# Mutating a minibinder against ribosomal protein uL14c

The target was large ribosomal subunit protein uL14c from Mesangiospermae: MIQSQTHLNVADNSGARELMCIRIIGTSNRRYAHIGDVIIAVIKEAVPNSPLERSEVIRAVIVRTSKELKRDNGMIIRYDDNAAVVIDQEGNPKGTRIFGAIARELRQLNFTKIVSLAPEVL

The starting design was an 89-residue minibinder: SVRKAKKVLLSTARLALQEDDKEDVRVILRRLRKLVRKYAREYRKSKRMKRILKQTRKIIRLFVKYIYSNRGKYYKRKIRKEIKKLKKL

The two are predicted to dock like this:
Amino acid sequence: MIQSQTHLNVADNSGARELMCIRIIGTSNRRYAHIGDVIIAVIKEAVPNSPLERSEVIRAVIVRTSKELKRDNGMIIRYDDNAAVVIDQEGNPKGTRIFGAIARELRQLNFTKIVSLAPEVL
Amino acid sequence: SVRKAKKVLLSTARLALQEDDKEDVRVILRRLRKLVRKYAREYRKSKRMKRILKQTRKIIRLFVKYIYSNRGKYYKRKIRKEIKKLKKL
């Protein structure tokens, strides 16, 4: 489950490696973030010489969650980790490449550029 | 370094400016205040950092006025101007 202080892997090449969630955008009382939610997060680890820095606060979208997801066809899916992609204000990824699988629900939620960059959409 | 710290302060202030939900702004401001305290201690001997933090505190005061005001567009315009000044330091 993803909530405030949850640590997340970064699924892109933006330069951030690890995030900590501090706020779920768009609701004042939501306890948990789900696939497609946008969060405010702090960079806890970054690649050296990256345009992104430790302690920098950024916007990110949840692309994987270890919580079970039930789909309309009755299938249940869960991912191996909690992961996010760093985005700008318009929802576009800051990186140029996505690593690993991402949830196909992101297409329905209009994260089409992120989906197009992903090697696998499950 | 002072340059990297300024970058972090700028990016945090800009993120707060992008948000319309006042609770989201408040959460980001709490982080910005933490950074100001951290850098005030870490760079206590830097004249440049003192100027940067003074400008950042001015921006924080404007965000507080934004949170408690019906004049959101007015305060966002003022904040945008002060962020430009921070960038030049």

Two binder helices lay against target strands bearing the hydrophobic residues Ile22, Ile40, Val42 and Val57. Target Arg23 and Arg59 offered positive charges, while Glu53, Ser55, Glu56 and Gln89 added polar surface.

All structures and outcomes here are a model's predictions, plausible but untested by experiment. Each step mutated the best binder so far, called the reference.

## Step 1: Lys4Asn and Asp24Trp

Lys4Asn with Asp24Trp was far inferior to the reference by the score. Lys4 had rested against target Glu53, and Asp24 had formed a salt bridge with target Arg23. The variant, lacking both charges, could not be placed reliably.

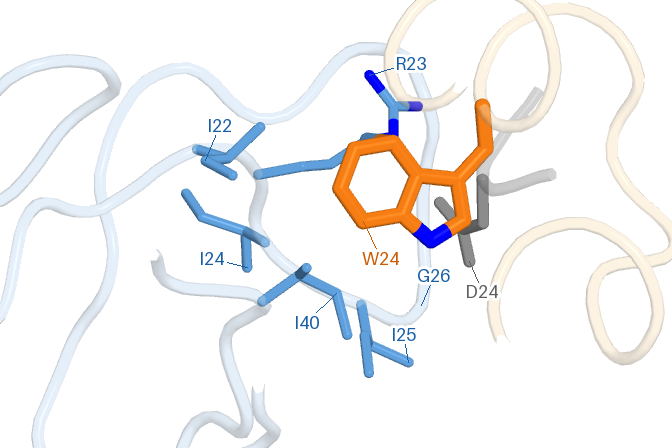
Asp24Trp near target Arg23, Ile25 and Ile40, with the old side chain gray, the new one orange and target residues blue. Each close-up shows one of several predicted models, with close polar atoms joined by dashes; the discussion ignores those that don't recur across predictions.

## Step 2: Thr12Val

Thr12Val scored as far inferior. Thr12, in the first helix, had only grazed target Val57, yet exchanging its hydroxyl for a methyl left the binding mode uncertain. That faint contact did not explain the drop.

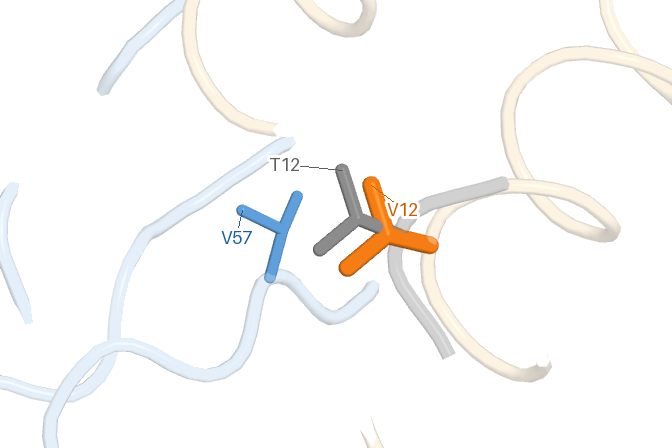
Thr12Val beside target Val57.

## Step 3: Arg31Lys and Leu35Arg

Together, Arg31Lys and Leu35Arg gave a greatly inferior score. In the second helix, Arg31 had lain against target Val42 and Val57, while Leu35 had brushed target Ser55. No dependable complex emerged, and neither mutation could be blamed alone.

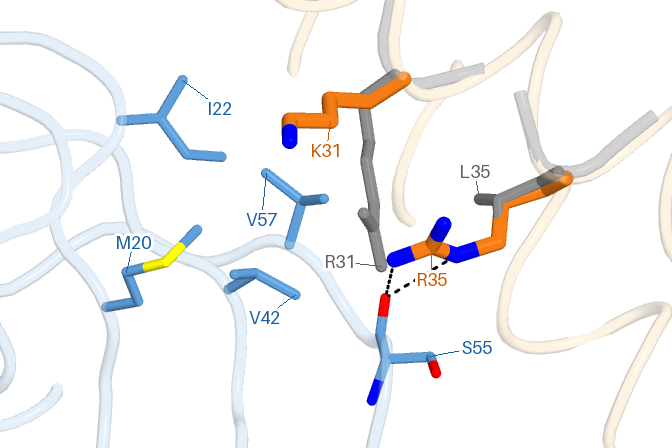
Arg31Lys and Leu35Arg with target Val42, Ser55 and Val57.

## Step 4: Val8His

Val8His proved far inferior by the score. Val8 had sat against target Ser55, and the variant found no settled position. A larger, polar ring may have fitted poorly there.

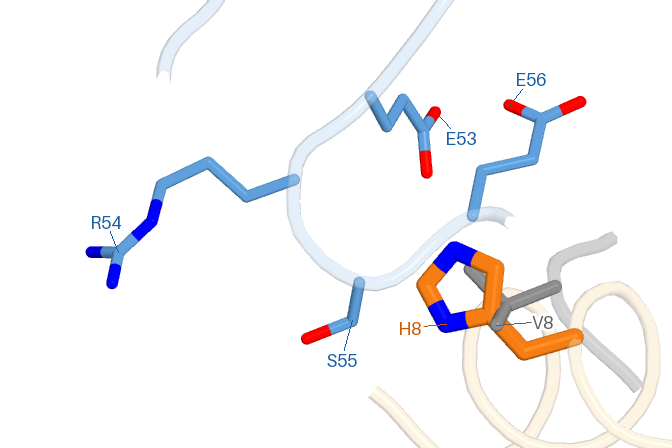
Val8His near target Glu53, Ser55 and Glu56.

## Step 5: Val27Leu and Arg31Met

The score rated Val27Leu with Arg31Met far inferior. Val27 had contacted target Ile22 and Arg23, and Arg31 the two target valines. Although both replacements were hydrophobic, the placement became unreliable, suggesting that hydrophobicity alone was insufficient on this patch.

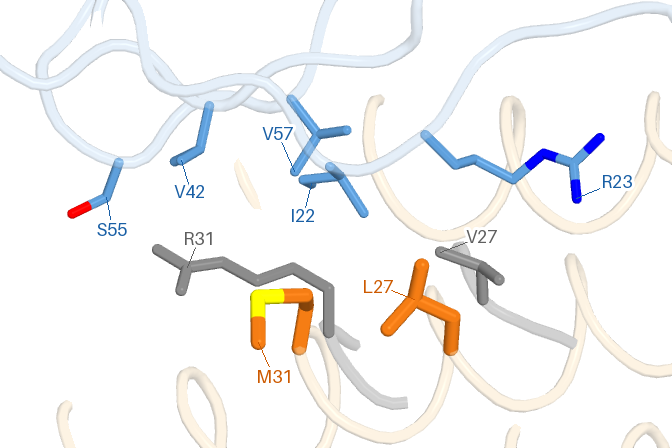
Val27Leu and Arg31Met with target Ile22, Arg23, Val42 and Val57.

## Step 6: Leu15Val

Leu15Val was comparable to the reference by the score and was not kept. Leu15 had reached from the first helix to target Ile40, Val57, Ile58 and Arg59. The shorter valine retained Ile40 and Val57, and a new contact between binder Val8 and target Glu56 perhaps compensated.

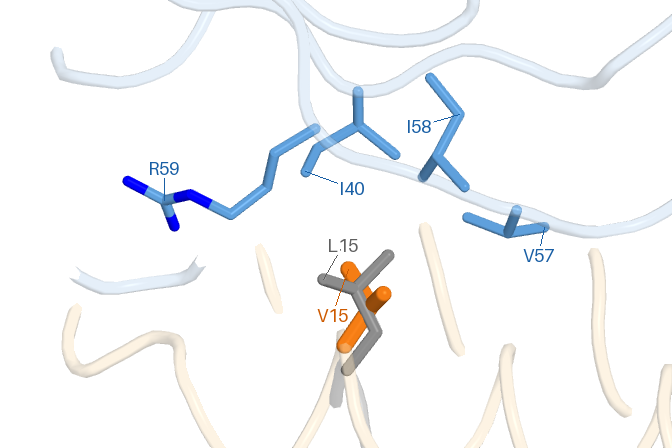
Leu15Val facing target Ile40, Val57, Ile58 and Arg59.

## Step 7: Lys38Tyr

By the score, Lys38Tyr was inferior. Lys38 had scarcely reached target Ser55, and tyrosine made no lasting contact, so the interface offered little explanation.

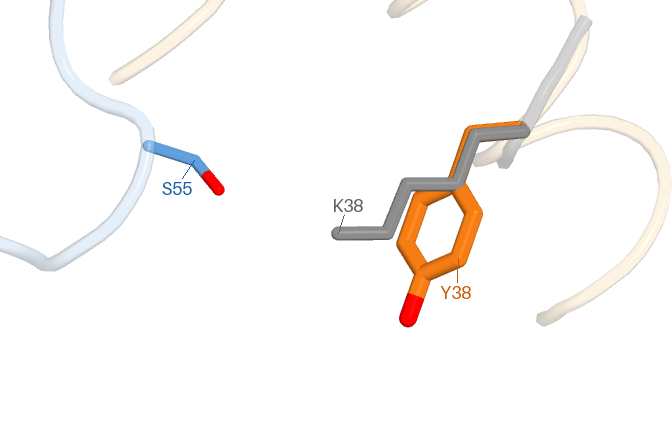
Lys38Tyr near target Ser55.

## Step 8: Asp24Thr

Asp24Thr was far superior by the score and became the reference. In place of aspartate's salt bridge, threonine hydrogen-bonded to target Arg23 and nestled against it and target Ile25 and Ile40. Binder Asp21 took over the salt bridge, although binder Arg31 now approached the like-charged target Lys44. With both a hydroxyl and a methyl, threonine probably suited this partly polar, partly hydrophobic spot.

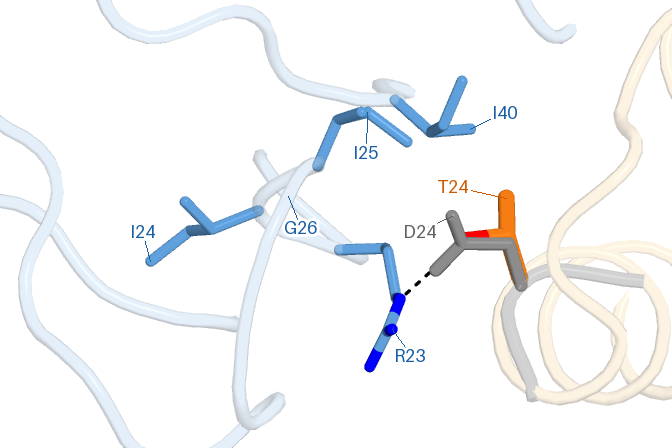
Asp24Thr among target Arg23, Ile25 and Ile40.

## Step 9: Glu19Lys and Glu23Asp

Glu19Lys with Glu23Asp scored as far inferior to the new reference. Binder Glu19, in the loop between the helices, had paired with target Arg59, and binder Glu23 had leaned on target Arg23. The variant had no reliable arrangement. Charge reversal beside an arginine was a plausible cause, but was not isolated.

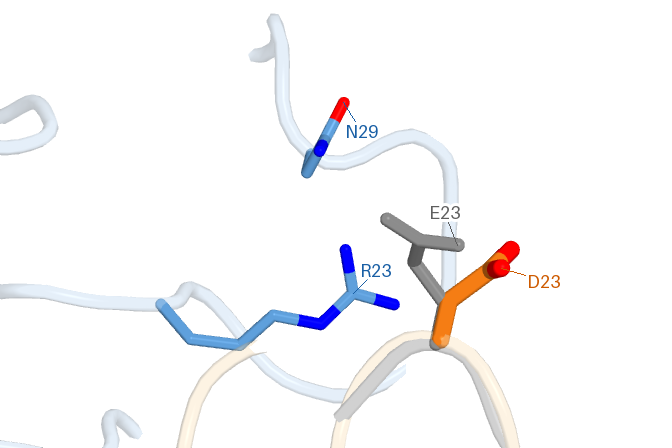
Glu23Asp, overlaid on the earlier design's pose, near target Arg23 and Asn29.

## Step 10: Ile28Trp and Leu35Thr

Combining Ile28Trp and Leu35Thr produced a far inferior score. Ile28 had pressed against target Ile40, while Leu35 had skimmed target Ser55. The binder's position became uncertain, possibly because tryptophan was too bulky.

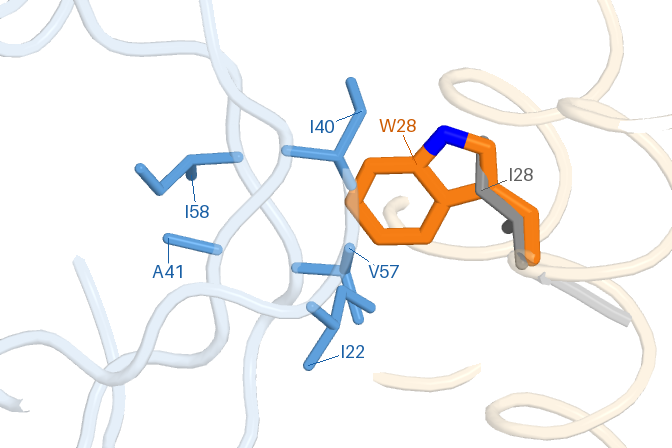
Ile28Trp, superimposed on the earlier design's pose, with target Ile22, Ile40 and Val57.

## Step 11: Thr12Ile and Thr24Asp

Thr12Ile with the reversion Thr24Asp was greatly inferior by the score. Thr12 had by now settled against target Val57, and Thr24 against target Arg23, Ile25 and Ile40. No convincing complex remained. Undoing step 8 probably hurt, though isoleucine may have contributed.

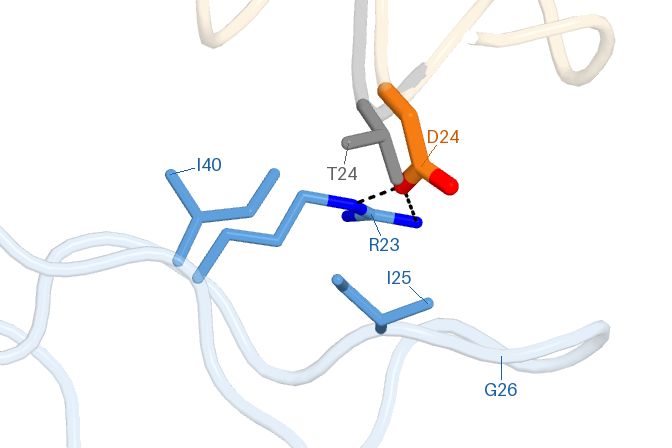
Thr24Asp beside target Arg23, Ile25 and Ile40.

## Step 12: Thr12Met and Arg31Leu

The score for Thr12Met with Arg31Leu was far inferior. Both original residues had touched target Val57, and Arg31 also target Val42. Despite removing the charge near target Lys44, the pair left the binding mode unresolved.

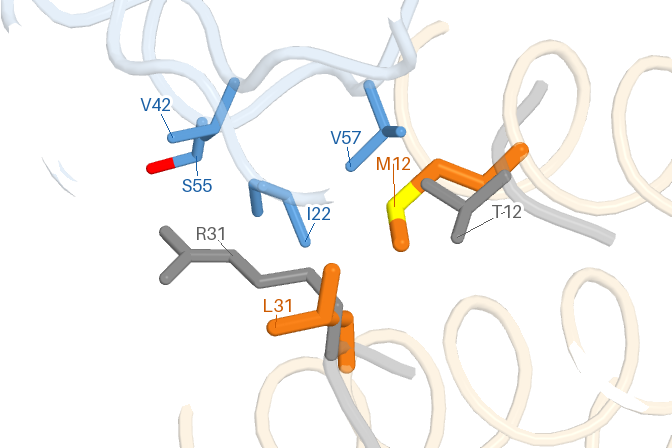
Thr12Met and Arg31Leu around target Val42 and Val57.

## Step 13: Thr12Val and Val27Ala

Thr12Val with Val27Ala scored about level, leaving the reference unchanged. Val12 stayed against target Val57. The small Ala27 hardly reached target Ile22 and Arg23, but binder Arg31 gained contact with that isoleucine. The contrast with step 2 suggested that the effect of Thr12Val depended on the surrounding sequence.

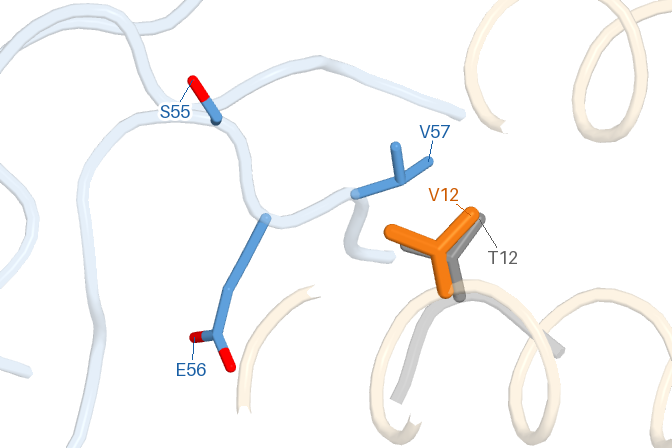
Thr12Val with target Ser55, Glu56 and Val57.

## Step 14: Leu15His and Glu23Met

Leu15His plus Glu23Met came out far inferior by the score. His15 hydrogen-bonded to the backbone of target Val57 but lost leucine's contact with target Ile40, and binder Thr12 lost its packing on Val57. Met23 still touched target Arg23, without a complementary charge. Either loss could have outweighed the new bond.

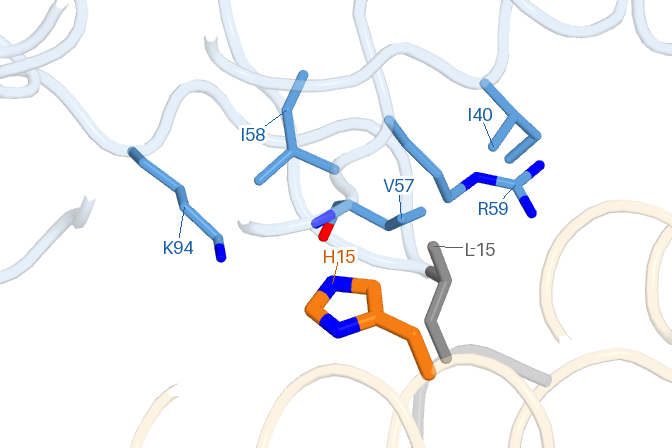
Leu15His near target Ile40, Val57 and Ile58.

## Step 15: Leu35Ile and Tyr39Arg

Leu35Ile and Tyr39Arg left the score essentially unchanged and were not retained. Both positions only grazed target Ser55 before and after, which may explain the tolerance.

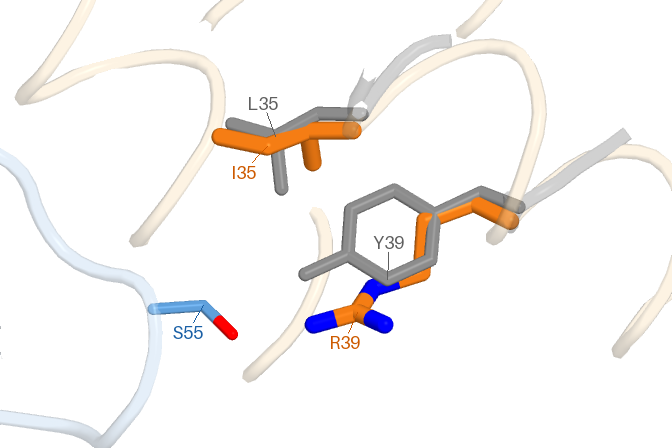
Leu35Ile and Tyr39Arg near target Ser55.

## Step 16: Ile28Met

Ile28Met earned an inferior score. Isoleucine had packed against target Ile40, whereas methionine merely brushed it and target Val57. Binder Thr24 also lost contact with Ile40, and binder Gln18 its backbone hydrogen bond to target Gln89. A compact, branched side chain seemed to fit better.

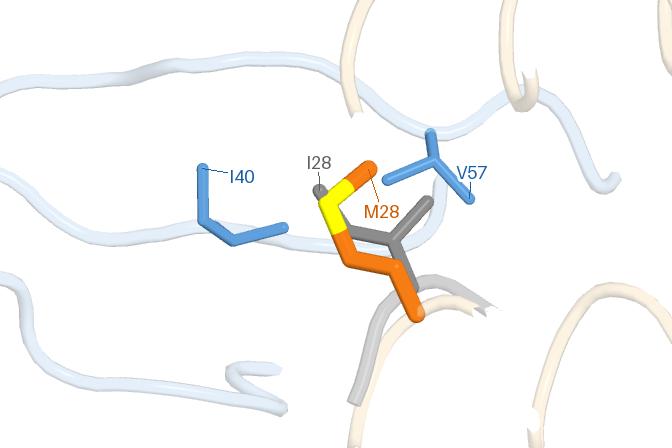
Ile28Met facing target Ile40 and Val57.

## Step 17: Gln18Glu and Arg31Gln

Gln18Glu with Arg31Gln was superior by the score, and both were carried forward. Glu18 kept the contacts with target Gln89 and added a salt bridge to target Arg59, which binder Leu15 now touched again. Gln31 preserved the packing against target Val42 and Val57 without a positive charge near target Lys44. Better charge matching at either position could explain the gain.

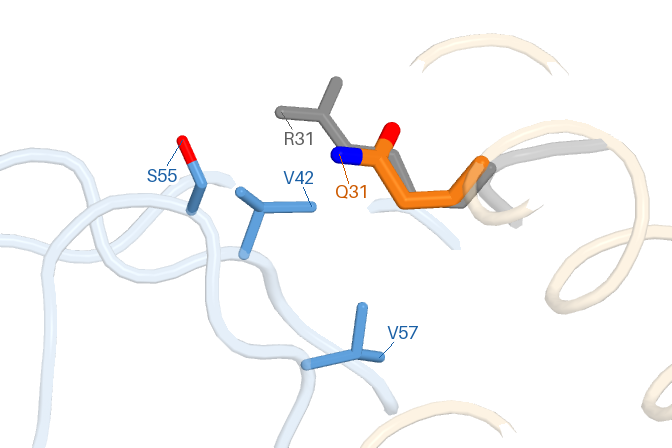
Arg31Gln beside target Val42, Ser55 and Val57.

## Step 18: Ser11Pro and Glu18Leu

Ser11Pro with Glu18Leu scored as inferior. Pro11 still touched target Glu56 but lacked serine's hydrogen bond. Leu18 stayed against target Gln89 but lost the backbone bond to it and the salt bridge to target Arg59. Binder Lys7 also lost its hydrogen bond to the backbone of target Pro51. New hydrogen bonds from binder Thr12 and Glu19 apparently did not make up the difference.

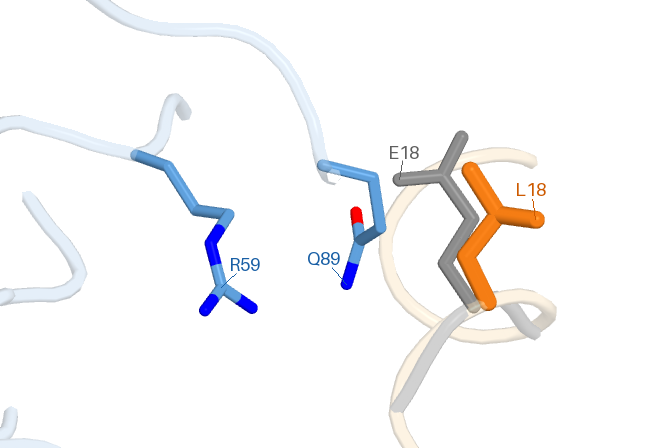
Glu18Leu with target Arg59 and Gln89.

## Step 19: Leu15Val and Leu35Asn

Leu15Val with Leu35Asn achieved a superior score and became the reference. Val15 packed only against target Val57 but made a backbone hydrogen bond with target Arg59. Where Leu35 had hardly reached target Ser55, Asn35 hydrogen-bonded to its backbone, and binder Lys38 also bonded to that serine. Since Leu15Val alone had been neutral, these polar contacts may have helped, although step 6 used a different reference.

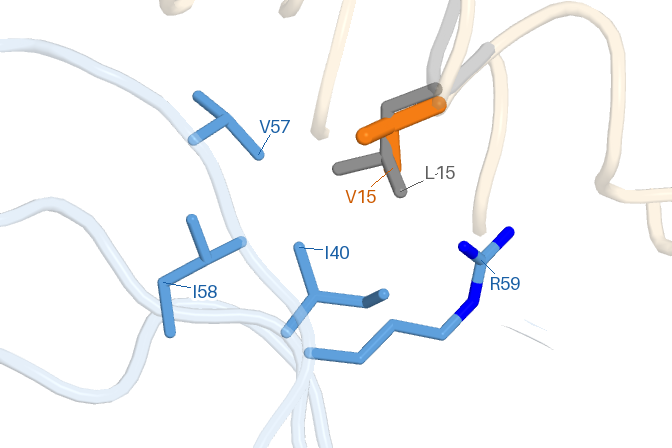
Leu15Val near target Ile40, Val57 and Arg59.

## The final design

The best design came from step 19 and carried Leu15Val, Gln18Glu, Asp24Thr, Arg31Gln and Leu35Asn. It was far superior to the start by the score, with a confidently predicted interface.

Its sequence was: SVRKAKKVLLSTARVALEEDDKETVRVILRQLRKNVRKYAREYRKSKRMKRILKQTRKIIRLFVKYIYSNRGKYYKRKIRKEIKKLKKL

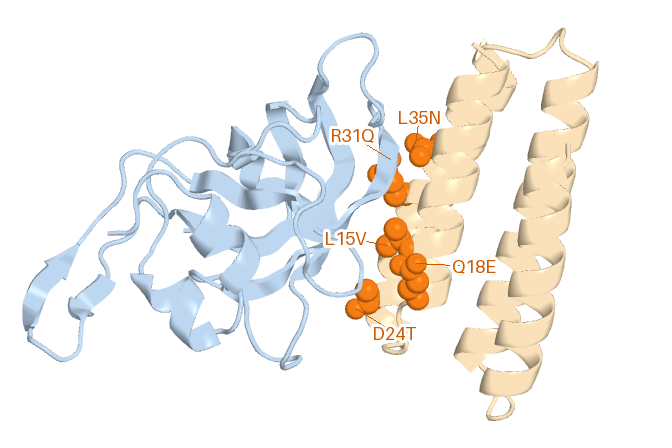
The final complex, with the target pale blue, the binder pale orange and side chains that differ from the start as orange spheres.

## What this target wants from a binder

The predictions favored modestly sized side chains over the target's hydrophobic strands: binder Thr12, leucine or valine at 15, Val27 and Ile28. Threonine at 24 gave the clearest gain, combining a hydrogen bond to target Arg23 with packing against target Ile25.

Around that core, they favored acidic residues, with binder Glu18 and Glu19 facing target Arg59 and binder Asp21 facing target Arg23. Uncharged Gln31 covered target Val42 and Val57, while binder Ser11 hydrogen-bonded to target Glu56, and binder Asn35 and Lys38 to target Ser55. The gains at 15, 18, 31 and 35 came only in pairs.

The predictions disfavored histidine at binder position 8, methionine at 28 and tyrosine at 38. Paired mutations argued less directly against tryptophan at 24 or 28, histidine at 15, a positive charge at 19, leucine or methionine at 31, and giving up the polar contacts at 11 and 18.